# Fitting a helical minibinder to toluene monooxygenase

This site on bacterial toluene monooxygenase poses a mixed chemical problem. Its strands and loops expose aromatic and aliphatic side chains close to histidines, arginines and backbone polar groups. A binder has to cover the greasy surface while compensating any polar group it deprives of water.

Target sequence: MALFPIYGRFVGDFVPHLVAVDTEDTMDEVAEKVAGHSVGRRVPAPEEPAGYDVFLDGRLVPPSTRLAELGLFPLQWLDVLFRG

Starting binder sequence: SLKEADAFMVAVLREIQDEIIDIILDKGYSKDEYQEFFKKEQKVIEKFQKLVEAGGEVEEEGEKMILKFVDLLLNAVEKRDAEGFIKTVEEFQ

Structure prediction before any mutation:
């Protein structure tokens, strides 16, 4: 239960964004926060709500994984994209 | 304190990051040129994060460096000075 800074890049955007997340956030919650910086801006919003996948170093992180379980350094890079 | 200066830097960057993008691209820099700037910015920020983690002997100097970095970025935002951002990250690199 603490704020933690990451770089989140939504696939389709040309740069990551600095995002404050919570150490108790699940990957789904992290992904929602990252998407808010890109979807509807440099990444087109889908007509229907979509789920997201989160990748760390090219590996899919299970959606229910909490941020604290990953042992990240501050400002570590995560990639987010639409599920599927 | 060093931790407080770092937290301030992160908060400021979160607030102005889209404006930095817009200022640089509006000046005519390419997306690739922005990405090169961003890589340098990332390395500066990582350096400051490592200073925070180390703490101790460099605390006062590290705090001054962070606050100067932020001040230069905010000044460049105010003046819409794309080259100001680029020079700043190269100076602190």
């Amino acid at each position: 239960m603490a704020l933690f800074p990451i770089y989140g890049r939504f696939v389709g955007d040309f740069v990551p964004h600095l995002v404050a997340v919570d150490t108790e956030d699940t990957m789904d919650e992290v992904a929602e926060k990252v998407a808010g910086h890109s979807v509807g801006r440099r990444v087109p919003a889908p007509e229907e709500p979509a789920g997201y996948d989160v990748f760390l170093d090219g590996r899919l992180v299970p959606p229910s994984t909490r941020l604290a379980e990953l042992g990240l350094f501050p400002l570590q890079w995560l990639d987010v994209l639409f599920r599927g | 304190s060093l931790k407080e200066a770092d937290a301030f830097m992160v908060a400021v960057l979160r607030e102005i990051q889209d404006e930095i993008i817009d200022i640089i691209l509006d000046k005519g820099y390419s997306k690739d040129e922005y990405q090169e700037f961003f890589k340098k910015e990332q390395k500066v920020i990582e350096k400051f994060q490592k200073l925070v983690e180390a703490g101790g002997e460099v605390e006062e100097e590290g705090e001054k460096m962070i606050l100067k970095f932020v001040d230069l970025l905010l000044n460049a935002v105010e003046k819409r000075d794309a080259e100001g951002f680029i020079k700043t990250v190269e100076e602190f690199q």

The 93-residue minibinder meets the target with its first two helices. All structures and binding effects here are computed estimates, which only experiments could confirm. Each candidate is built from, and compared with, the best design so far, called the reference. Mutations always refer to the binder.

## Candidate 1: Gln42Val

Gln42Val is predicted to be deleterious. In the starting design, this helix 2 glutamine lies against the target's Tyr7 and Trp77. Valine is shorter and may fail to reach those rings, although the candidate cannot be placed reliably enough to tell. The reference stands.

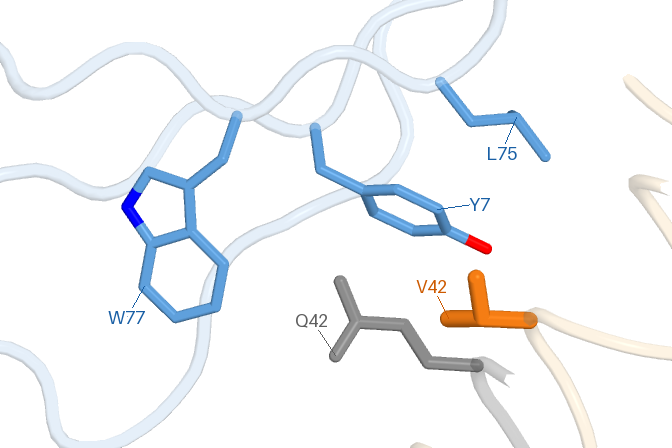
Gln42Val beside target Tyr7, Leu75 and Trp77, with the old side chain gray, the new one orange and target residues blue. In every panel, a dashed line is a polar contact in that particular model; the discussion ignores those that don't recur across predictions.

## Candidate 2: Ile21Val

Computed binding goes down with Ile21Val. The helix 1 isoleucine touches target Phe14 and Arg42, and valine keeps its branched shape with one carbon fewer. No dependable model of the new complex emerges, so the contacts leave the loss unexplained, and the mutation is dropped.

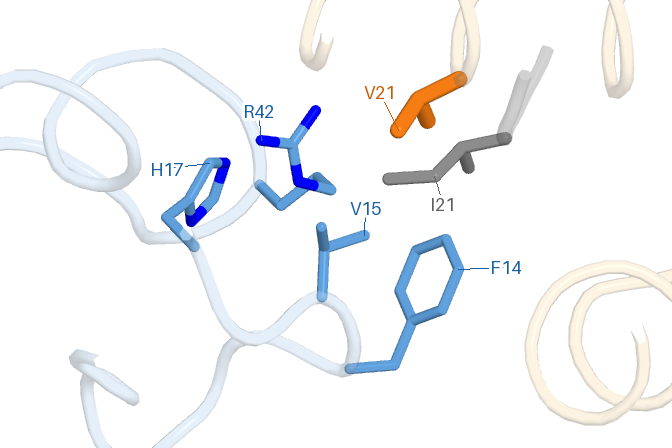
Ile21Val with target Phe14, Val15, His17 and Arg42.

## Candidate 3: Tyr34Val

Tyr34Val is inferior by the score and is set aside. From helix 2, the tyrosine covers Phe14 and Val15 in a target loop. Valine's placement is uncertain, but so small a side chain probably cannot replace the broad face of an aromatic ring.

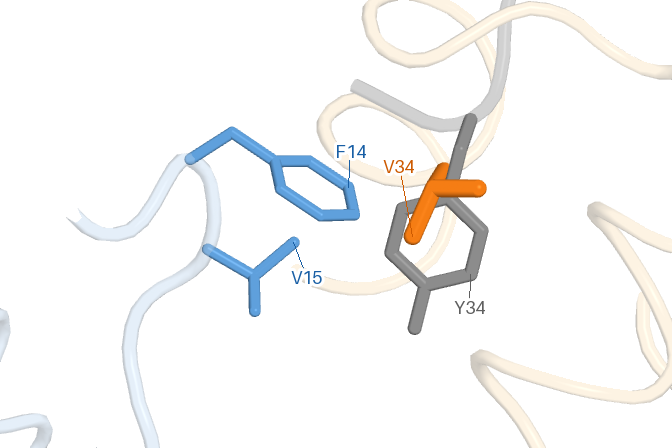
Tyr34Val next to target Phe14 and Val15.

## Candidate 4: Ile21Leu + Lys31Phe

With Ile21Leu + Lys31Phe, predicted affinity decreases sharply. Both original residues contact target Phe14, one from each helix, and binder Ile21 also meets target Arg42. Adding a ring near a phenylalanine can look attractive, yet this pair yields no trustworthy binding geometry. Neither mutation can be blamed alone, and neither is kept.

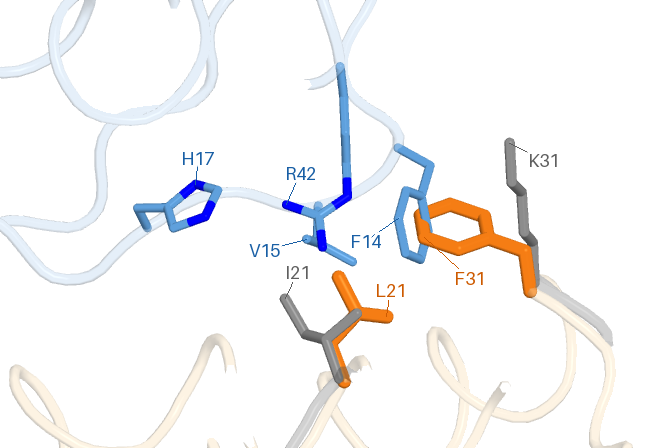
Ile21Leu + Lys31Phe laid onto the reference pose, with target Phe14, Val15, His17 and Arg42.

## Candidate 5: Asp18Ser + Ile45Val

Asp18Ser + Ile45Val is predicted to be damaging. On helix 1, Asp18 hydrogen-bonds to target His17 and forms salt bridges with target Arg41 and Arg42; on helix 2, Ile45 rests against target Leu75. Losing the charge, shortening the hydrophobic side chain, or both could be responsible, but the new contacts are unresolved. The reference is unchanged.

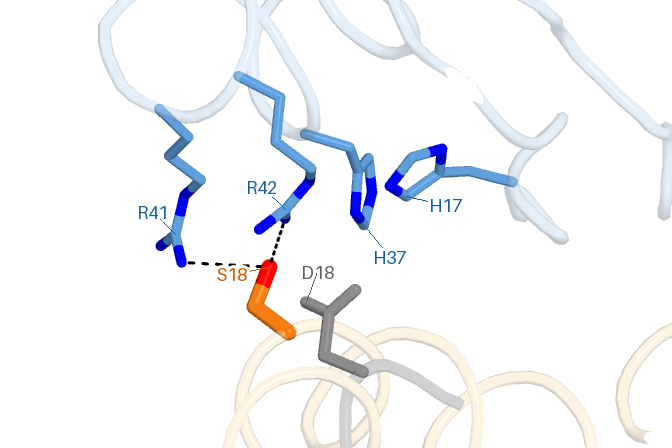
Asp18Ser among target His17, His37, Arg41 and Arg42.

## Candidate 6: Asp18Gln + Gln49Phe

Computed binding goes down steeply for Asp18Gln + Gln49Phe. Glutamine can still hydrogen-bond, but offers the target's arginines no negative charge. Meanwhile, phenylalanine adds bulk where Gln49 of helix 2 meets target Leu75. The candidate has no reliable placement, and the two effects cannot be separated. Both mutations are discarded.

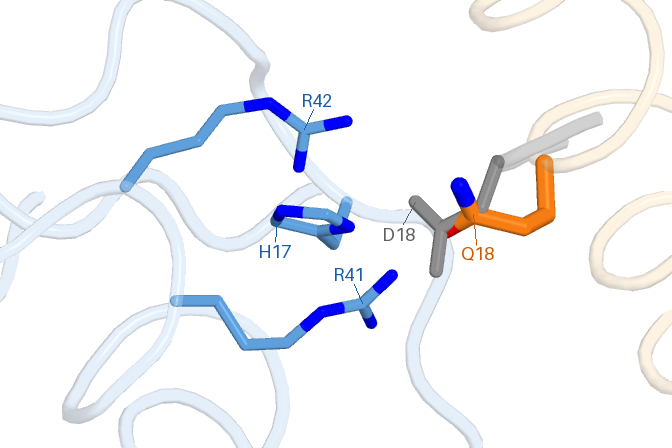
Asp18Gln near target His17, Arg41 and Arg42.

## Candidate 7: Asp6Phe + Arg14Glu

Asp6Phe + Arg14Glu is predicted to be strongly beneficial. Both positions lie on helix 1. Binder Arg14 leans on target Leu18 and Ala20, whereas Glu14 contacts Val19 and His37 and hydrogen-bonds to both His37 and the Ala20 backbone. A carboxylate plausibly suits these partners, and it also removes a positive charge from a helix facing arginines.

Binder Asp6 has no steady target contact, and Phe6 only grazes target Pro5. Elsewhere, packing is gained on target Ala20, Arg41 and Pro74 and lost on Arg42 and Trp77. The contacts point toward the glutamate, but this pair does not isolate it. Both mutations enter the new reference.

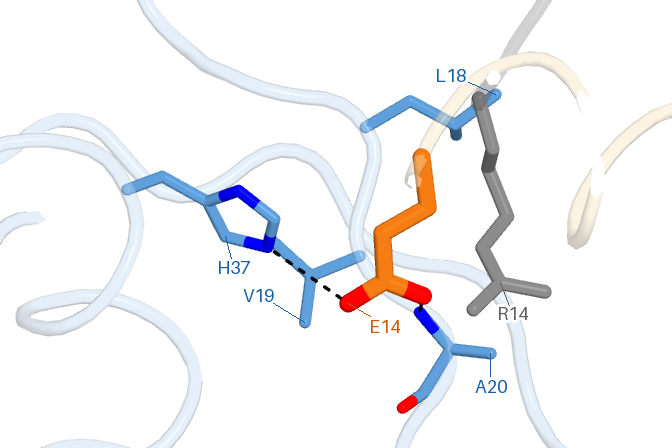
Arg14Glu with target Leu18, Val19, Ala20 and His37.

## Candidate 8: Glu14Lys

Glu14Lys is far inferior by the score. Lysine reverses the charge and cannot accept the hydrogen bonds that glutamate makes with target His37 and the Ala20 backbone, a likely explanation even though its own position is uncertain. Binder Phe6 is still present, so it cannot sustain the gain with lysine here. Glu14 stays.

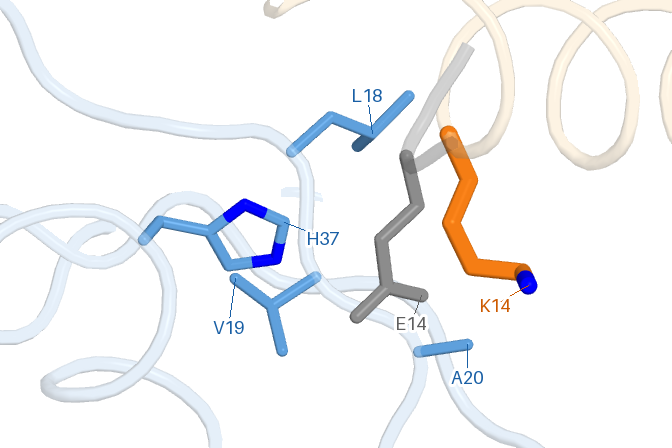
Glu14Lys beside target Leu18, Val19, Ala20 and His37.

## Candidate 9: Phe38Leu

Predicted affinity decreases with Phe38Leu. This helix 2 phenylalanine spans target Tyr7 and Pro16, while leucine reaches only Pro16. Binder Glu41 gains a hydrogen bond to Tyr7, but other binder residues lose packing on target Phe14 and Leu18. The ring may therefore help seat the wider interface, and it is retained.

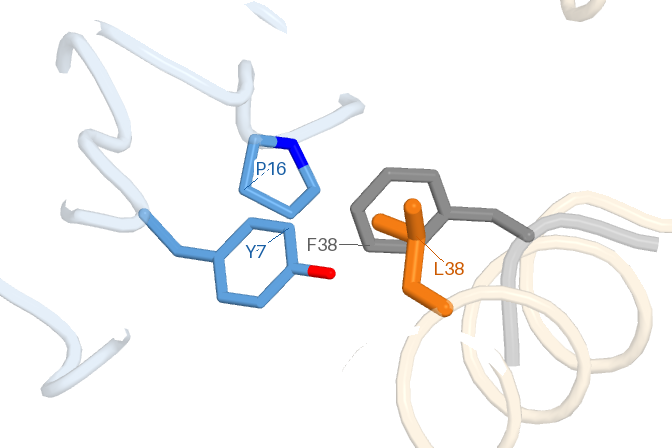
Phe38Leu with target Tyr7 and Pro16.

## Candidate 10: Ile21Ala

Ile21Ala is predicted to be advantageous and is carried forward. Alanine gives up isoleucine's contact with target Phe14 and merely brushes Val15 and Arg42. Nearby, binder Asp18 gains packing on target His17 and a backbone hydrogen bond with Arg42, though it also approaches the like-charged target Asp13. Binder Gln17 loses its hold on target His17 and the Leu18 backbone, and binder Tyr34 leaves Val15.

Alanine favors helices and may let this one settle differently. Smaller is not automatically better, since valine fares worse in the starting design, perhaps because it retains isoleucine's branching next to the backbone.

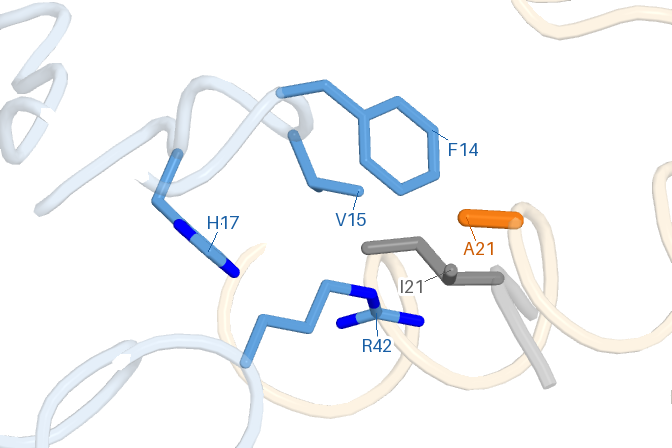
Ile21Ala among target Phe14, Val15, His17 and Arg42.

## Candidate 11: Gln42Arg

Gln42Arg is predicted to be neutral. In the current reference, glutamine lies against target Tyr7 and Trp77, and arginine does the same. Together with the valine result, this suggests that reach matters more than charge beside these rings. The reference keeps glutamine.

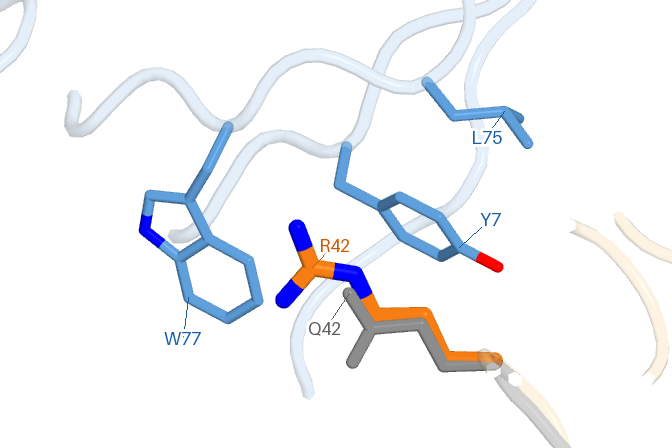
Gln42Arg near target Tyr7, Leu75 and Trp77.

## Candidate 12: Leu13Gln

Computed binding is essentially unchanged by Leu13Gln. Either side chain reaches from helix 1 to target Leu18. Binder Gln17 regains its hydrogen bond to that residue's backbone, while binder Val10 loses contact with target Pro5. These shifts may offset one another, and the mutation is not adopted.

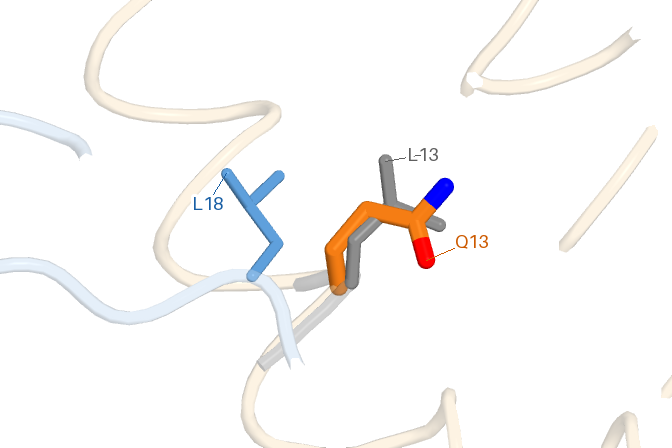
Leu13Gln beside target Leu18.

## Candidate 13: Asp18Leu

Asp18Leu is predicted to be deleterious. Leucine fits against target His17 and Arg41 and removes the close approach of like charges at target Asp13. However, it forfeits the hydrogen bonds to His17 and Arg42 and the salt bridge with Arg42. Those polar interactions appear to be worth more than the replacement packing, so aspartate remains.

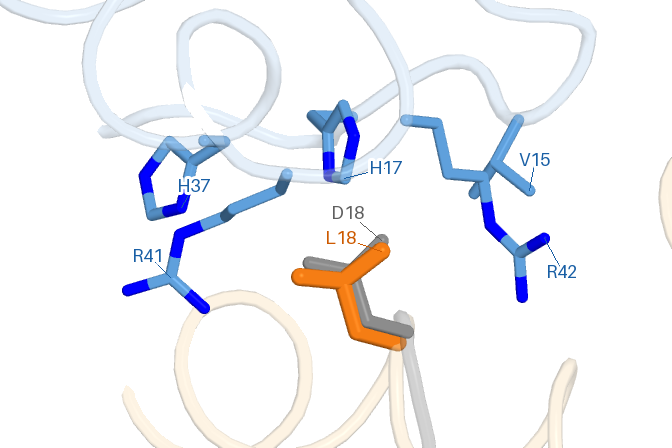
Asp18Leu with target Val15, His17, His37, Arg41 and Arg42.

## Candidate 14: Phe6Trp + Gln35Phe

For Phe6Trp + Gln35Phe, predicted affinity decreases. Tryptophan reaches target Leu75, where phenylalanine only skims Pro5. On helix 2, Phe35 meets target Pro16 but sacrifices glutamine's hydrogen bond to the target Phe14 backbone. That lost bond could outweigh the added hydrophobic contact, although either mutation may be at fault. Neither is carried forward.

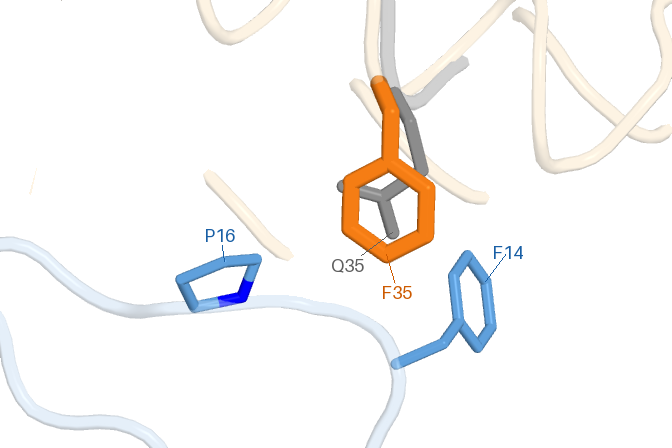
Gln35Phe next to target Phe14 and Pro16.

## Candidate 15: Glu14Met

Glu14Met is predicted to be severely damaging, and the reference stands. Methionine occupies the same site, touching target Val19, Ala20 and His37, but makes neither of glutamate's hydrogen bonds. Because the packing survives, this comparison suggests that the carboxylate itself is what matters, through its hydrogen bonds, its charge or both.

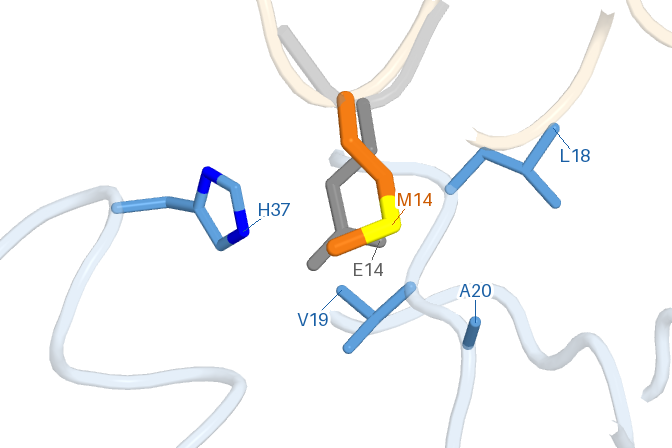
Glu14Met among target Leu18, Val19, Ala20 and His37.

## Candidate 16: Phe38Leu

Made in the reference that carries Ala21, Phe38Leu is again inferior by the score. Phenylalanine here contacts target Tyr7, Pro16 and Trp77, and leucine keeps only Pro16. Binder Gln17 recovers contacts while binder Asp18 loses some. A loss in both backgrounds supports a need for the larger ring beside the target's aromatics, and Phe38 stays.

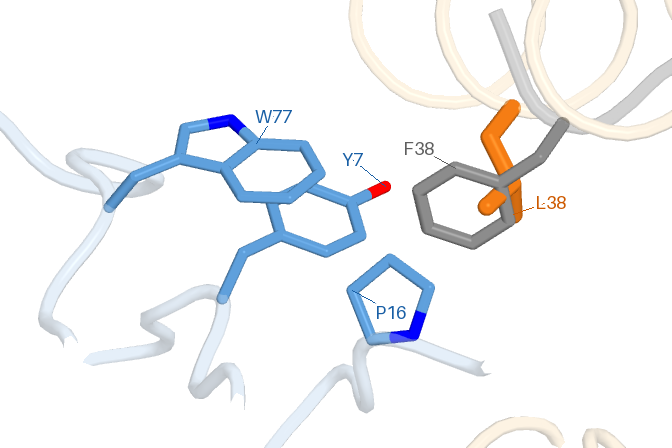
Phe38Leu with target Tyr7, Pro16 and Trp77.

## Candidate 17: Leu25Val

Leu25Val is predicted to be tolerated, with no clear gain or loss. Both side chains reach target Phe14 from helix 1, and binder Tyr34 regains contact with target Val15. A smaller hydrophobic residue seems sufficient here, but the reference retains leucine.

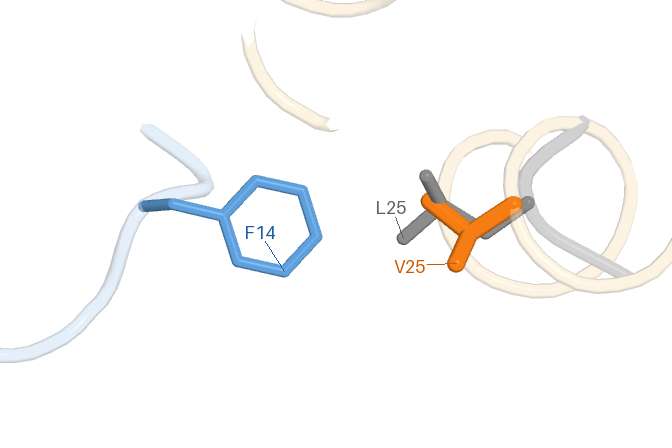
Leu25Val beside target Phe14.

## Candidate 18: Leu13Ile

Computed binding goes up with Leu13Ile, which joins the reference. Isoleucine contacts target Leu18, just as leucine does. Around it, binder Gln17 recovers its packing on target His17 and its hydrogen bond to the Leu18 backbone, and binder Asp18 no longer sits close to target Asp13.

Leu13Gln restores those Gln17 contacts without a net gain, so they are unlikely to be the whole explanation. Isoleucine may help by combining them with a fully hydrophobic contact and less charge repulsion.

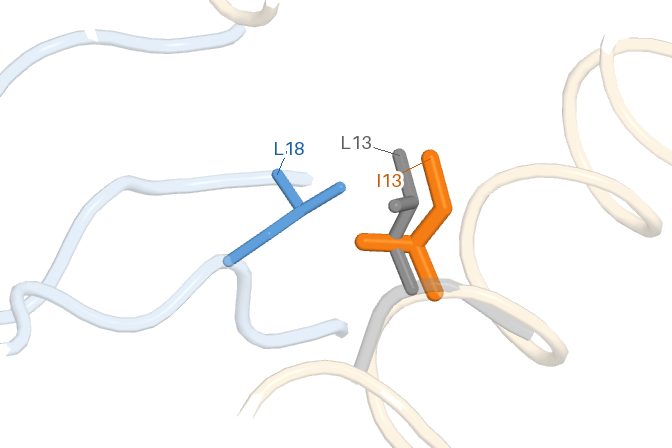
Leu13Ile beside target Leu18.

## The resulting design

The best design overall is candidate 18, carrying Asp6Phe + Leu13Ile + Arg14Glu + Ile21Ala. It is far superior to the start by the score, and its interface is predicted with confidence.

Final binder sequence: SLKEAFAFMVAVIEEIQDEIADIILDKGYSKDEYQEFFKKEQKVIEKFQKLVEAGGEVEEEGEKMILKFVDLLLNAVEKRDAEGFIKTVEEFQ

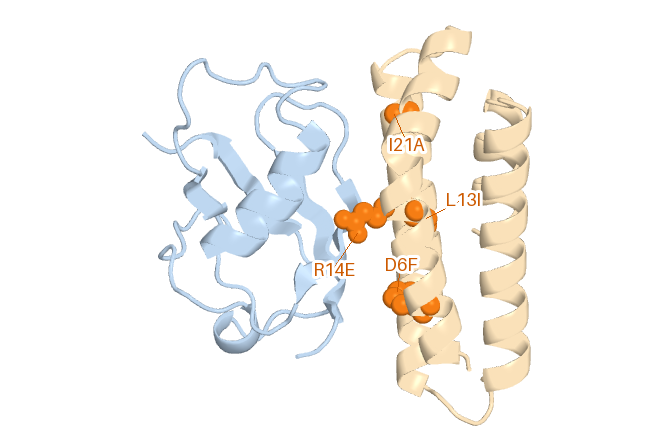
The final complex, with the target pale blue, the binder pale orange and side chains that differ from the start as orange spheres.

## What this target wants from a binder

On helix 1, the predictions favor well-placed carboxylates. The clearest case is binder Glu14, which hydrogen-bonds to target His37 and the Ala20 backbone. Binder Asp18 engages target His17, Arg41 and Arg42, and every candidate that replaces it fares worse. Around these anchors, isoleucine is preferred at binder position 13, against target Leu18, and alanine at position 21. Position 25 accepts leucine or valine against target Phe14, while the value of binder Phe6 remains unproven.

On helix 2, the predictions favor aromatic rings: Tyr34 against target Phe14, and Phe38 across target Tyr7, Pro16 and Trp77. Binder position 42 suits a long side chain, either glutamine or arginine. Binder Lys31, Gln35, Ile45 and Gln49 also line the interface, but they are mutated only in pairs, so their individual importance is uncertain.

The predictions argue against lysine or methionine at binder position 14, against removing the charge at 18, and against shrinking 34, 38 or 42. Above all, they favor keeping a hydrogen bond or salt bridge at the acidic anchors over trading it for more hydrophobic contact.